# A minibinder at the surface of a DUF4410 protein

The target was a bacterial DUF4410 domain-containing protein.

Target sequence: MTIRTIPSLLLLGLTGITACAGGAGTTRPVRERTIELPGGQLETSYRPDARGVRDRIEAPVDAVRAALVDAYEELGFGVDDVSETRVVTPFFRIRGQLYDGEPNSRYLSCGTEATGQRTADLVQDVRFRMLTVLTGTDGATDVETRIEGEARRPGRSEAPVACTGTGVLEHRVNVRVMAGLAVGAG

Starting minibinder: MKIDEDEDFSDEERNQLELYVEEMEYIDKKFGYGPESRKKILRFLEMIGKIVSDRVLDALKRYFFQ

The two are predicted to dock like this:
């Protein structure tokens, strides 16, 4: 039953935002093993342009930004920075299972091992943050929500690998914004 | 819970259905499983109806409104 798997448990796991040490989340080693993925180069040499989940929300940008802050708080991510065009969460550090029994690869893409296994399911130490870029146009707001992350394999001293979102969590953020607008004083 | 026609949906559509049903259940629970929550769910469906296919929207309506 896929519906029961997604709710609540994810939100509870994300309340660990309060456990994030702010300094550790912003200080990353320079990348990063190169993994041959479609469009996949290391973060230092690549600026991906299609990494986020994009939605157009029929509401003024100020309303969407407020709903987005509320969405990040309700989902347990919290908010580190808010500007006219951007809402950014703190970095999270994830050890072990992040979600309600789902494999990490449901939410994160960190490449594929030579064995064919998804790297996200083998890592013990993932750091990531979420951010949403907002653009107001024609009385509506375009949002793009993405994950920036990296992971380390167990027992290895290698540089971390880059991780991106699969879209599931990013889309949940966008949809939670829409739910907030639908139920709130919008 | 089962969407009987989810076998006809693409993987992307199925993921959307799972997510939207979860959000509608969140709204339903948050506002008491009554007429008030149903009103808010209808507003939510109106908002997402502009970004999802008619097939997905119809499936969501059947799930919550029979």
């Amino acid at each position: 039953m896929t519906i029961r798997t997604i709710p609540s448990l994810l939100l509870l796991g994300l309340t660990g935002i309060t456990a994030c040490a702010g300094g550790a989340g912003t200080t990353r080693p320079v990348r990063e093993r190169t993994i041959e993925l479609p469009g996949g180069q290391l973060e230092t040499s690549y600026r991906p342009d299609a990494r986020g989940v994009r939605d157009r929300i029929e509401a003024p940008v100020d309303a969407v930004r407020a709903a987005l802050v509320d969405a990040y708080e309700e989902l347990g991510f919290g908010v580190d920075d808010v500007s006219e065009t951007r809402v950014v969460t703190p970095f999270f550090r994830i050890r072990g299972q992040l979600y309600d029994g789902e494999p990490n690869s449901r939410y994160l893409s960190c490449g594929t091992e030579a064995t064919g296994q998804r790297t996200a399911d083998l890592v013990q130490d993932v750091r990531f943050r979420m951010l949403t870029v907002l653009t107001g146009t024609d009385g509506a707001t375009d949002v793009e929500t993405r994950i920036e992350g990296e992971a380390r394999r167990p027992g290895r001293s290698e540089a971390p690998v880059a991780c991106t979102g699969t879209g599931v969590l990013e889309h949940r953020v966008n949809v939670r914004v829409m739910a907030g607008l639908a139920v709130g004083a919008g | 819970m089962k969407i009987d026609e989810d076998e006809d949906f693409s993987d992307e559509e199925r993921n959307q259905l799972e997510l939207y049903v979860e959000e509608m259940e969140y709204i339903d629970k948050k506002f008491g499983y009554g007429p008030e929550s149903r009103k808010k769910i209808l507003r939510f469906l109106e908002m997402i109806g502009k970004i999802v296919s008619d097939r997905v929207l119809d499936a969501l309506k059947r799930y919550f409104f029979q």

All structures and binding effects described here were computed rather than measured, so however plausible, they remain predictions.

## Charged side chains of the first helix

The first trial made the mutation K30Y in the binder's first helix, where Lys30 formed a salt bridge with the target's Glu74. The variant was a poorer predicted binder than the starting design. It could not be placed reliably on the target, leaving it unclear whether the lost charge or the added ring was responsible.

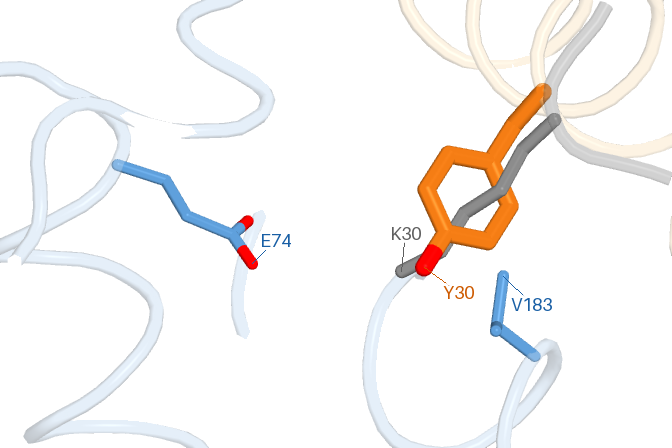
The K30Y site with target Glu74 and Val183, showing the old side chain in gray, the new one in orange and the target's residues in blue. Here and below, any dashes link polar atoms that lie close in one sampled model; some don't hold up in repeat predictions, and the text doesn't count them.

Trial 2, E18I, removed another of the binder's salt bridges, from Glu18 to the target's Arg106. Predicted binding was essentially unchanged. The binder shifted and Ile18 found no steady partner, suggesting that this ion pair had contributed little. The starting design remained the running best.

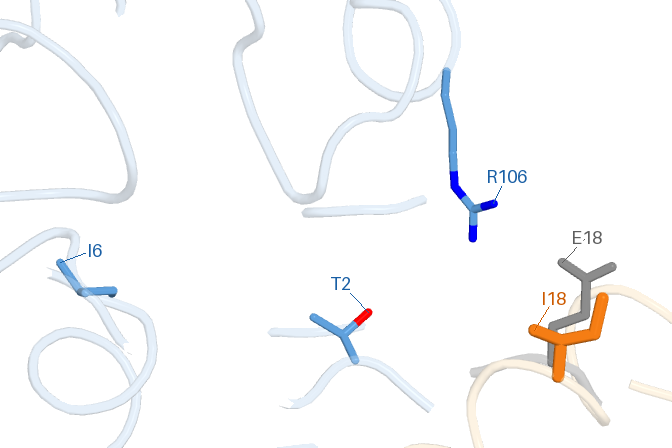
E18I with target Thr2, Ile6 and Arg106.

## The second helix and the target's strand

Trial 3 combined D4L, at a loop position with no steady target contact, and I51R in the second helix, where Ile51 lay against the target's Met178. The pair came out ahead in the prediction and became the running best. Arg51 still touched Met178 and added a hydrogen bond to the backbone of target Arg56, while Leu4 stayed out of contact. As the pose adjusted, binder Tyr20 lost its hydrogen bond to target His171. Arginine can lay its hydrocarbon stem on a nonpolar neighbour while its tip reaches a polar one, which may explain the gain, although neither mutation was tested alone.

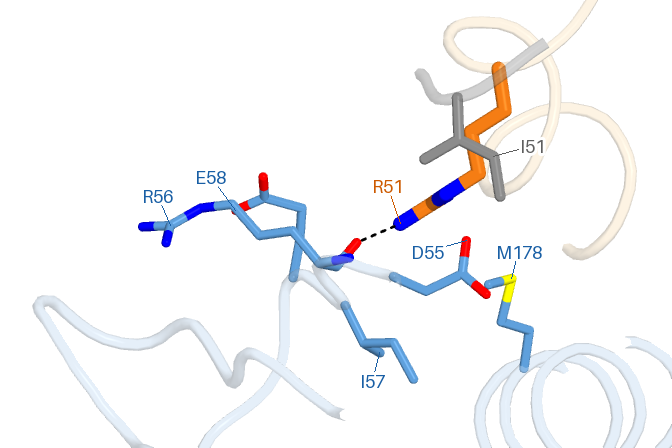
I51R with target Asp55, Arg56, Ile57, Glu58 and Met178.

## The face of the target's helix

In trial 4, E18Q neutralized the binder's Glu18, which by then only grazed the target's Arg106. The mutation was predicted to be tolerated, without advantage, and was not kept. Gln18 brushed target Ile17 and Arg106, again suggesting that the charge here mattered little.

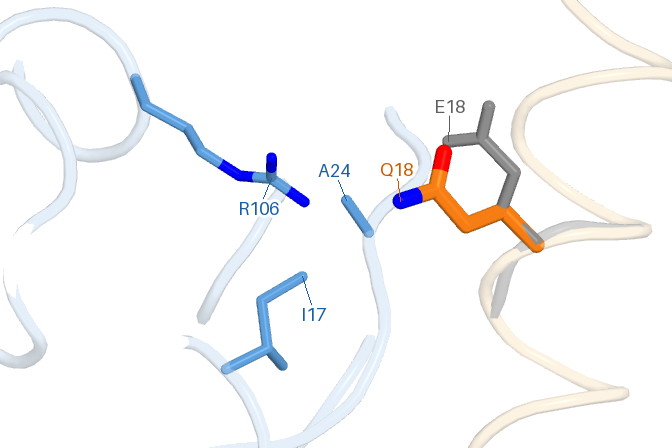
E18Q with target Ile17, Ala24 and Arg106, the old binder overlaid on the new pose.

Trial 5 made E22S and E23K in the first helix. Binder Glu22 had paired with target Arg172, while Glu23 had paired with Arg176 and rested against it and Val175. Predicted binding was reduced relative to the running best. Ser22 made no steady contact, Lys23 put a positive charge near target Arg176, and binder Tyr26 lost its hold on target Glu74 and Arg176. The two arginines probably favored acidic partners, though the cost could not be divided between the mutations.

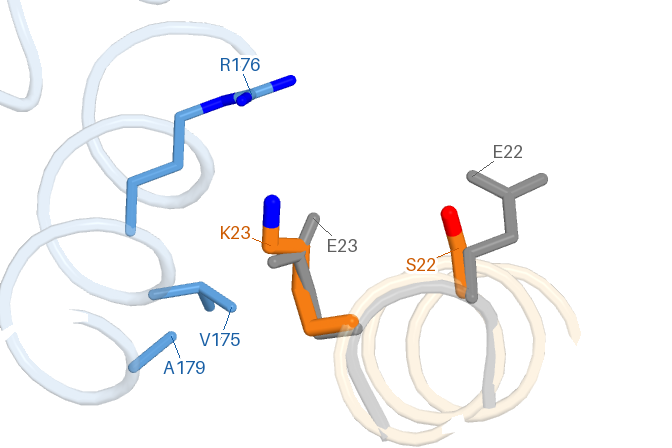
E22S and E23K with target Val175, Arg176 and Ala179, the old binder overlaid on the new pose.

Trial 6 introduced N15L earlier in the same helix, where the binder's Asn15 had made only glancing contact with target Arg106. The result was a far better predicted binder and the new running best. Leu15 settled against the target's Val168. In the adjusted pose, binder Glu23 reached target Ala179 and binder Met47 reached Ala182, while some other packing was lost. The likely reason for the gain was that leucine covered a nonpolar surface that asparagine had left unused; its greater preference for helices may also have helped.

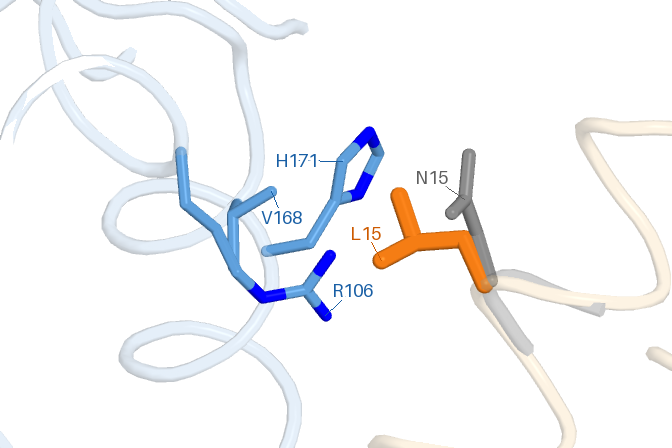
N15L with target Arg106, Val168 and His171, the old binder overlaid on the new pose.

Trial 7 brought together E22Q, K29E and F44M. Binder Glu22 had its salt bridge to target Arg172, Lys29 had no steady partner, and Phe44, on the second helix, covered target Val175, Met178 and Ala179. The combination was predicted to be severely damaging. Gln22 scarcely reached Arg172, Glu29 made no lasting contact, and Met44 retained only Ala179. Losing an ion pair along with much of the ring's packing could account for the decline, but no single mutation could be blamed.

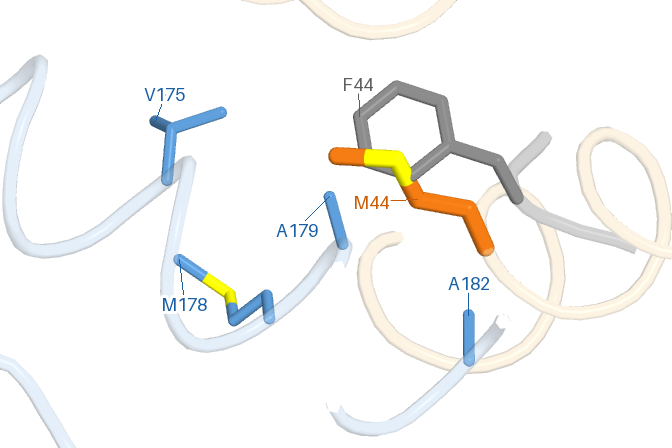
F44M with target Val175, Met178, Ala179 and Ala182.

Trial 8 comprised Q16L, Y26R and Q66G. Neither Gln16 in the first helix nor Gln66 at the binder's C terminus touched the target steadily, whereas Tyr26 hydrogen-bonded to target Glu74 and leaned on Arg176. Predicted binding was improved, and all three mutations entered the running best. Leu16 lay against target His171, which also gained a hydrogen bond from binder Glu12; Gly66 remained out of contact. Arg26 formed a salt bridge with Glu74 and stayed against Arg176 despite their like charges. Meanwhile binder Lys30 and Glu18 lost their salt bridges, so neither appeared indispensable. Fuller coverage of His171 and the new ion pair were both plausible, unseparated sources of the gain.

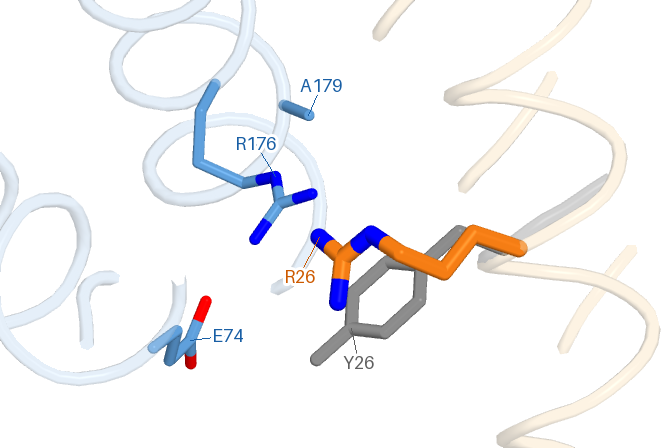
Y26R with target Glu74, Arg176 and Ala179, the old binder overlaid on the new pose.

Trial 9 placed V21P in the middle of the first helix, where the binder's Val21 had no steady target contact. This variant came out far behind in the prediction, with no dependable bound pose. Proline lacks the amide hydrogen needed for helical hydrogen bonding, so it probably distorted the helix that carried much of the interface.

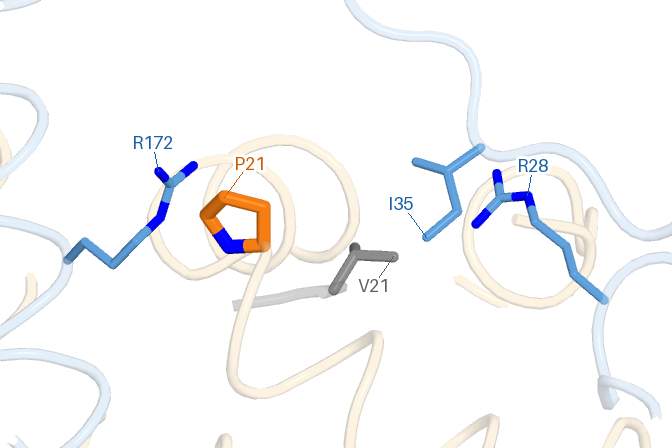
V21P with target Arg28, Ile35 and Arg172, the variant overlaid on the earlier design's pose.

## Contacts across both helices

Trial 10 tested L16K, R51K and L60M. Binder Leu16 touched target His171, and Leu60, in the third helix, had no steady partner. Arg51 by now formed a salt bridge with target Asp55 in addition to its Arg56 and Met178 contacts. The set made no appreciable difference to predicted binding and was left behind. Lys16 still lay on His171, Lys51 reproduced the arginine's interactions, and Met60 stayed out of contact, although binder Arg26 lost its bridge to target Glu74. Lysine's long stem and charged tip apparently served at both interface positions.

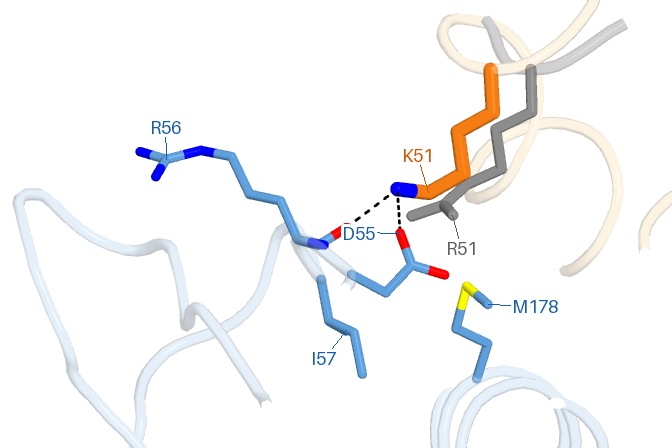
R51K with target Asp55, Arg56, Ile57 and Met178.

In trial 11 the mutations were R14K, L19W and R26Y, all in the first helix. Binder Arg14 had no steady contact, Leu19 nestled among target His171, Arg172 and Val175, and Arg26 engaged target Glu74 and Arg176. Predicted binding was sharply reduced, and no trustworthy pose emerged. Since tyrosine had previously been accommodated at position 26 and the change at 14 was conservative, crowding by the bulky Trp19 was the likeliest explanation, though an unproven one.

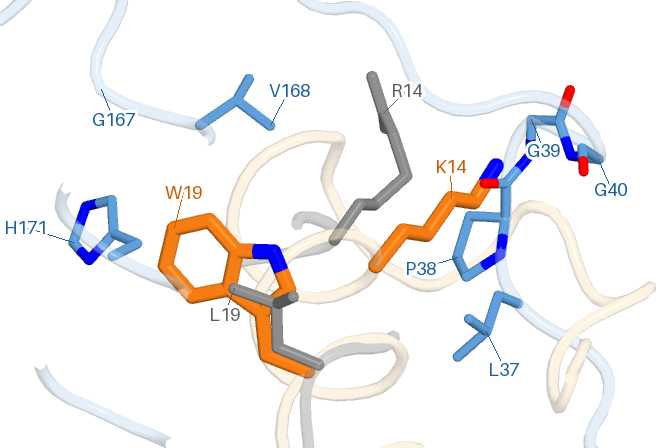
L19W and R14K with nearby target residues including Gly167, Val168 and His171, the variant overlaid on the earlier design's pose.

## The margins and the second helix

Trial 12 returned to E18I, now in a running best whose Glu18 had no steady target contact. The variant came out level in the prediction and was not adopted. Ile18 touched the target's Leu37, but this extra nonpolar contact evidently added little.

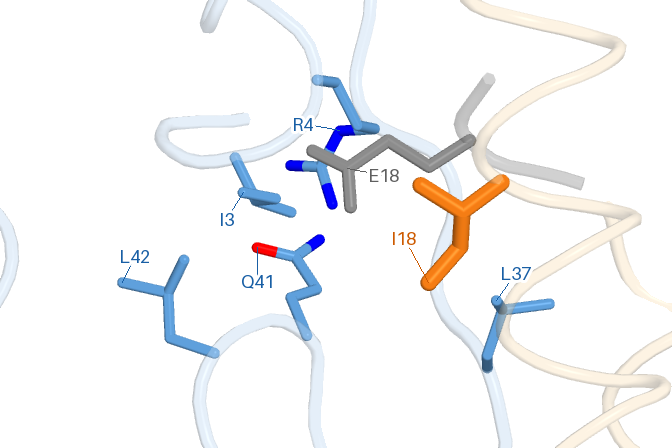
E18I with nearby target residues including Leu37, Gln41 and Leu42.

Trial 13 made R62K in the binder's third helix, where Arg62 had no lasting contact with the target. Predicted binding was about the same, and the running best stood. Lys62 was equally unengaged, as might be expected of a charge-preserving swap outside the interface.

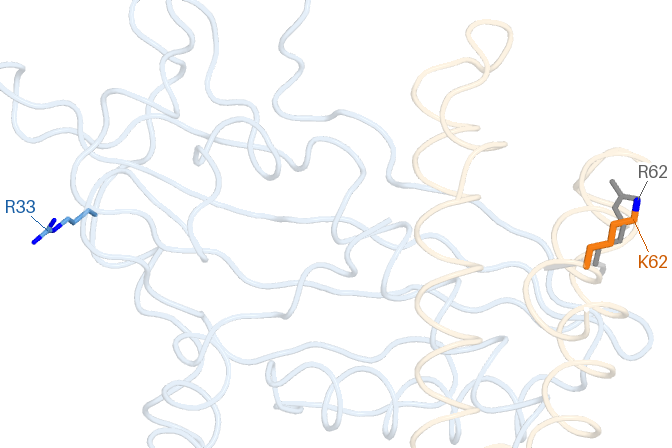
R62K with target Arg33.

Trial 14 joined D6L, at a loop position without a steady partner, to K40I and F44I in the second helix. Binder Lys40 had rested on target Val183, and Phe44 had spanned target Val175, Met178, Ala179 and Ala182. Together they were predicted to be tolerated, with no gain to carry forward. Leu6 remained unengaged, Ile40 touched both Ala182 and Val183, and Ile44 kept only the two alanines. Binder Glu18 regained its bridge to target Arg106, while Arg26 lost its own to Glu74. Added packing at position 40 may have offset the smaller side chain at 44; in this setting the ring was not essential.

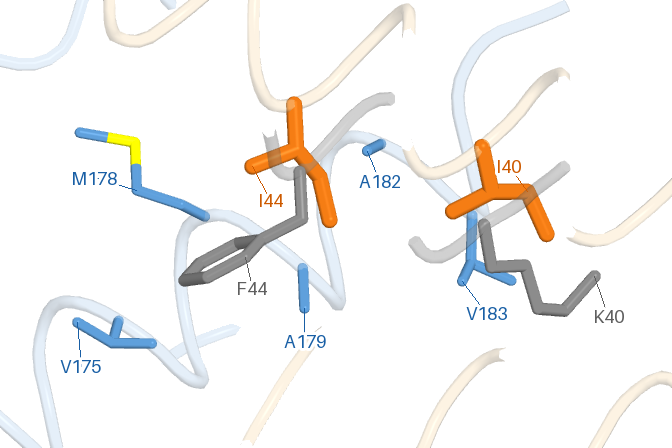
F44I and K40I with target Val175, Met178, Ala179, Ala182 and Val183.

Trial 15 consisted of F9A, E25K and R26F. The binder's Phe9, in a loop, and Glu25, in the first helix, lacked steady target contacts, while Arg26 paired with target Glu74 and lay beside Arg176. The variant was neither a better nor a poorer predicted binder, and the running best was retained. Ala9 and Lys25 found no partners. Phe26 kept the packing against Arg176 without the like charge, and binder Lys30 resumed its bridge to Glu74, as did Glu18 to target Arg106. These exchanges may have compensated for the lost ion pair.

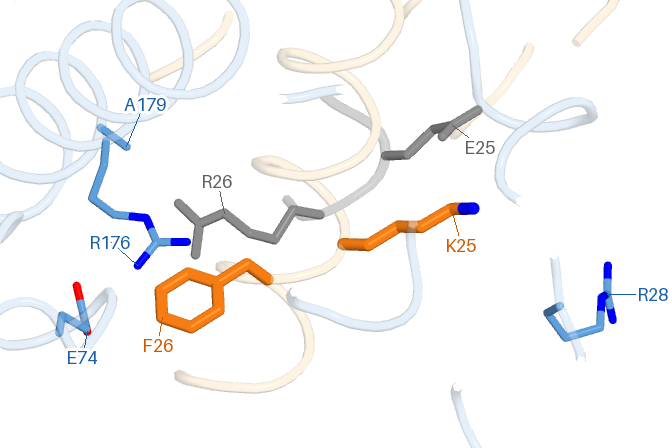
R26F and E25K with target Arg28, Glu74, Arg176 and Ala179.

Trial 16 made D6Q in the binder's N-terminal loop, where Asp6 had no steady contact. Predicted binding was effectively unchanged, and the mutation was not kept. Gln6 also stayed clear of the target, which probably explained the indifference.

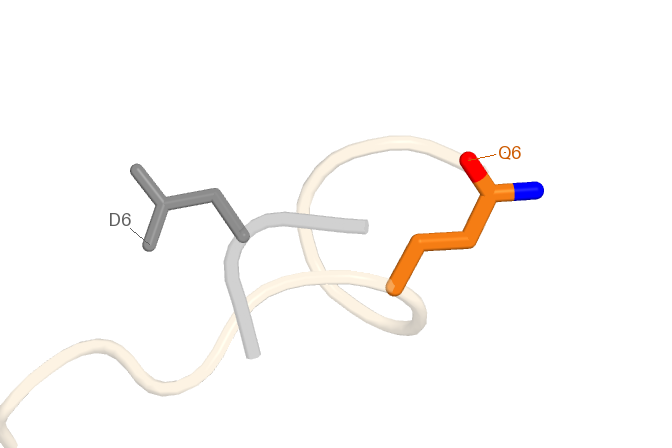
D6Q with the old binder overlaid on the new pose and no target residue close enough to be drawn.

## The interface as a whole

The best design overall came from trial 8 and carried D4L, N15L, Q16L, Y26R, I51R and Q66G. It was a far better predicted binder than the starting design, with a confidently modelled interface.

Final minibinder: MKILEDEDFSDEERLLLELYVEEMERIDKKFGYGPESRKKILRFLEMIGKRVSDRVLDALKRYFFG

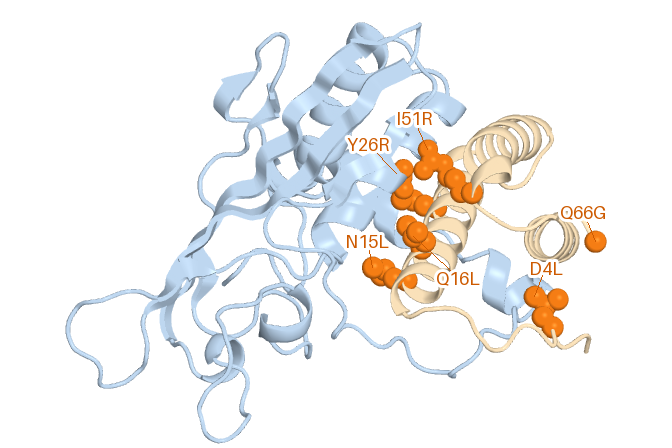
The final complex, with the target in pale blue, the binder in pale orange and side chains that differ from the start as orange spheres.

The predictions favored two binder helices covering the nonpolar face of the target's helix from Val168 to Val183. Leucine at binder position 15, against target Val168 and His171, gave the clearest single gain. Binder Leu19 and Tyr20 covered target Val175, Phe44 and Met47 spread around Met178 and Ala182, and Ile27, Phe31 and Lys40 met Val183. Position 16 accepted leucine or lysine against target His171, and isoleucine could serve at 44 when accompanied by Ile40.

Around this core, the predictions favored acids at binder positions 22 and 23, facing target Arg172 and Arg176, and a long basic side chain at 51, reaching target Asp55 and the Arg56 backbone. Position 26 accommodated arginine or an aromatic ring against target Arg176, with Glu74 paired by binder Arg26 or Lys30. Positions 6, 18 and 62 were indifferent to the substitutions tried.

The predictions argued against proline within the first helix and tyrosine at position 30. Less certainly, because these changes came in combinations, they disfavored removing the acids at 22 and 23, methionine at 44, and a side chain as large as tryptophan at 19.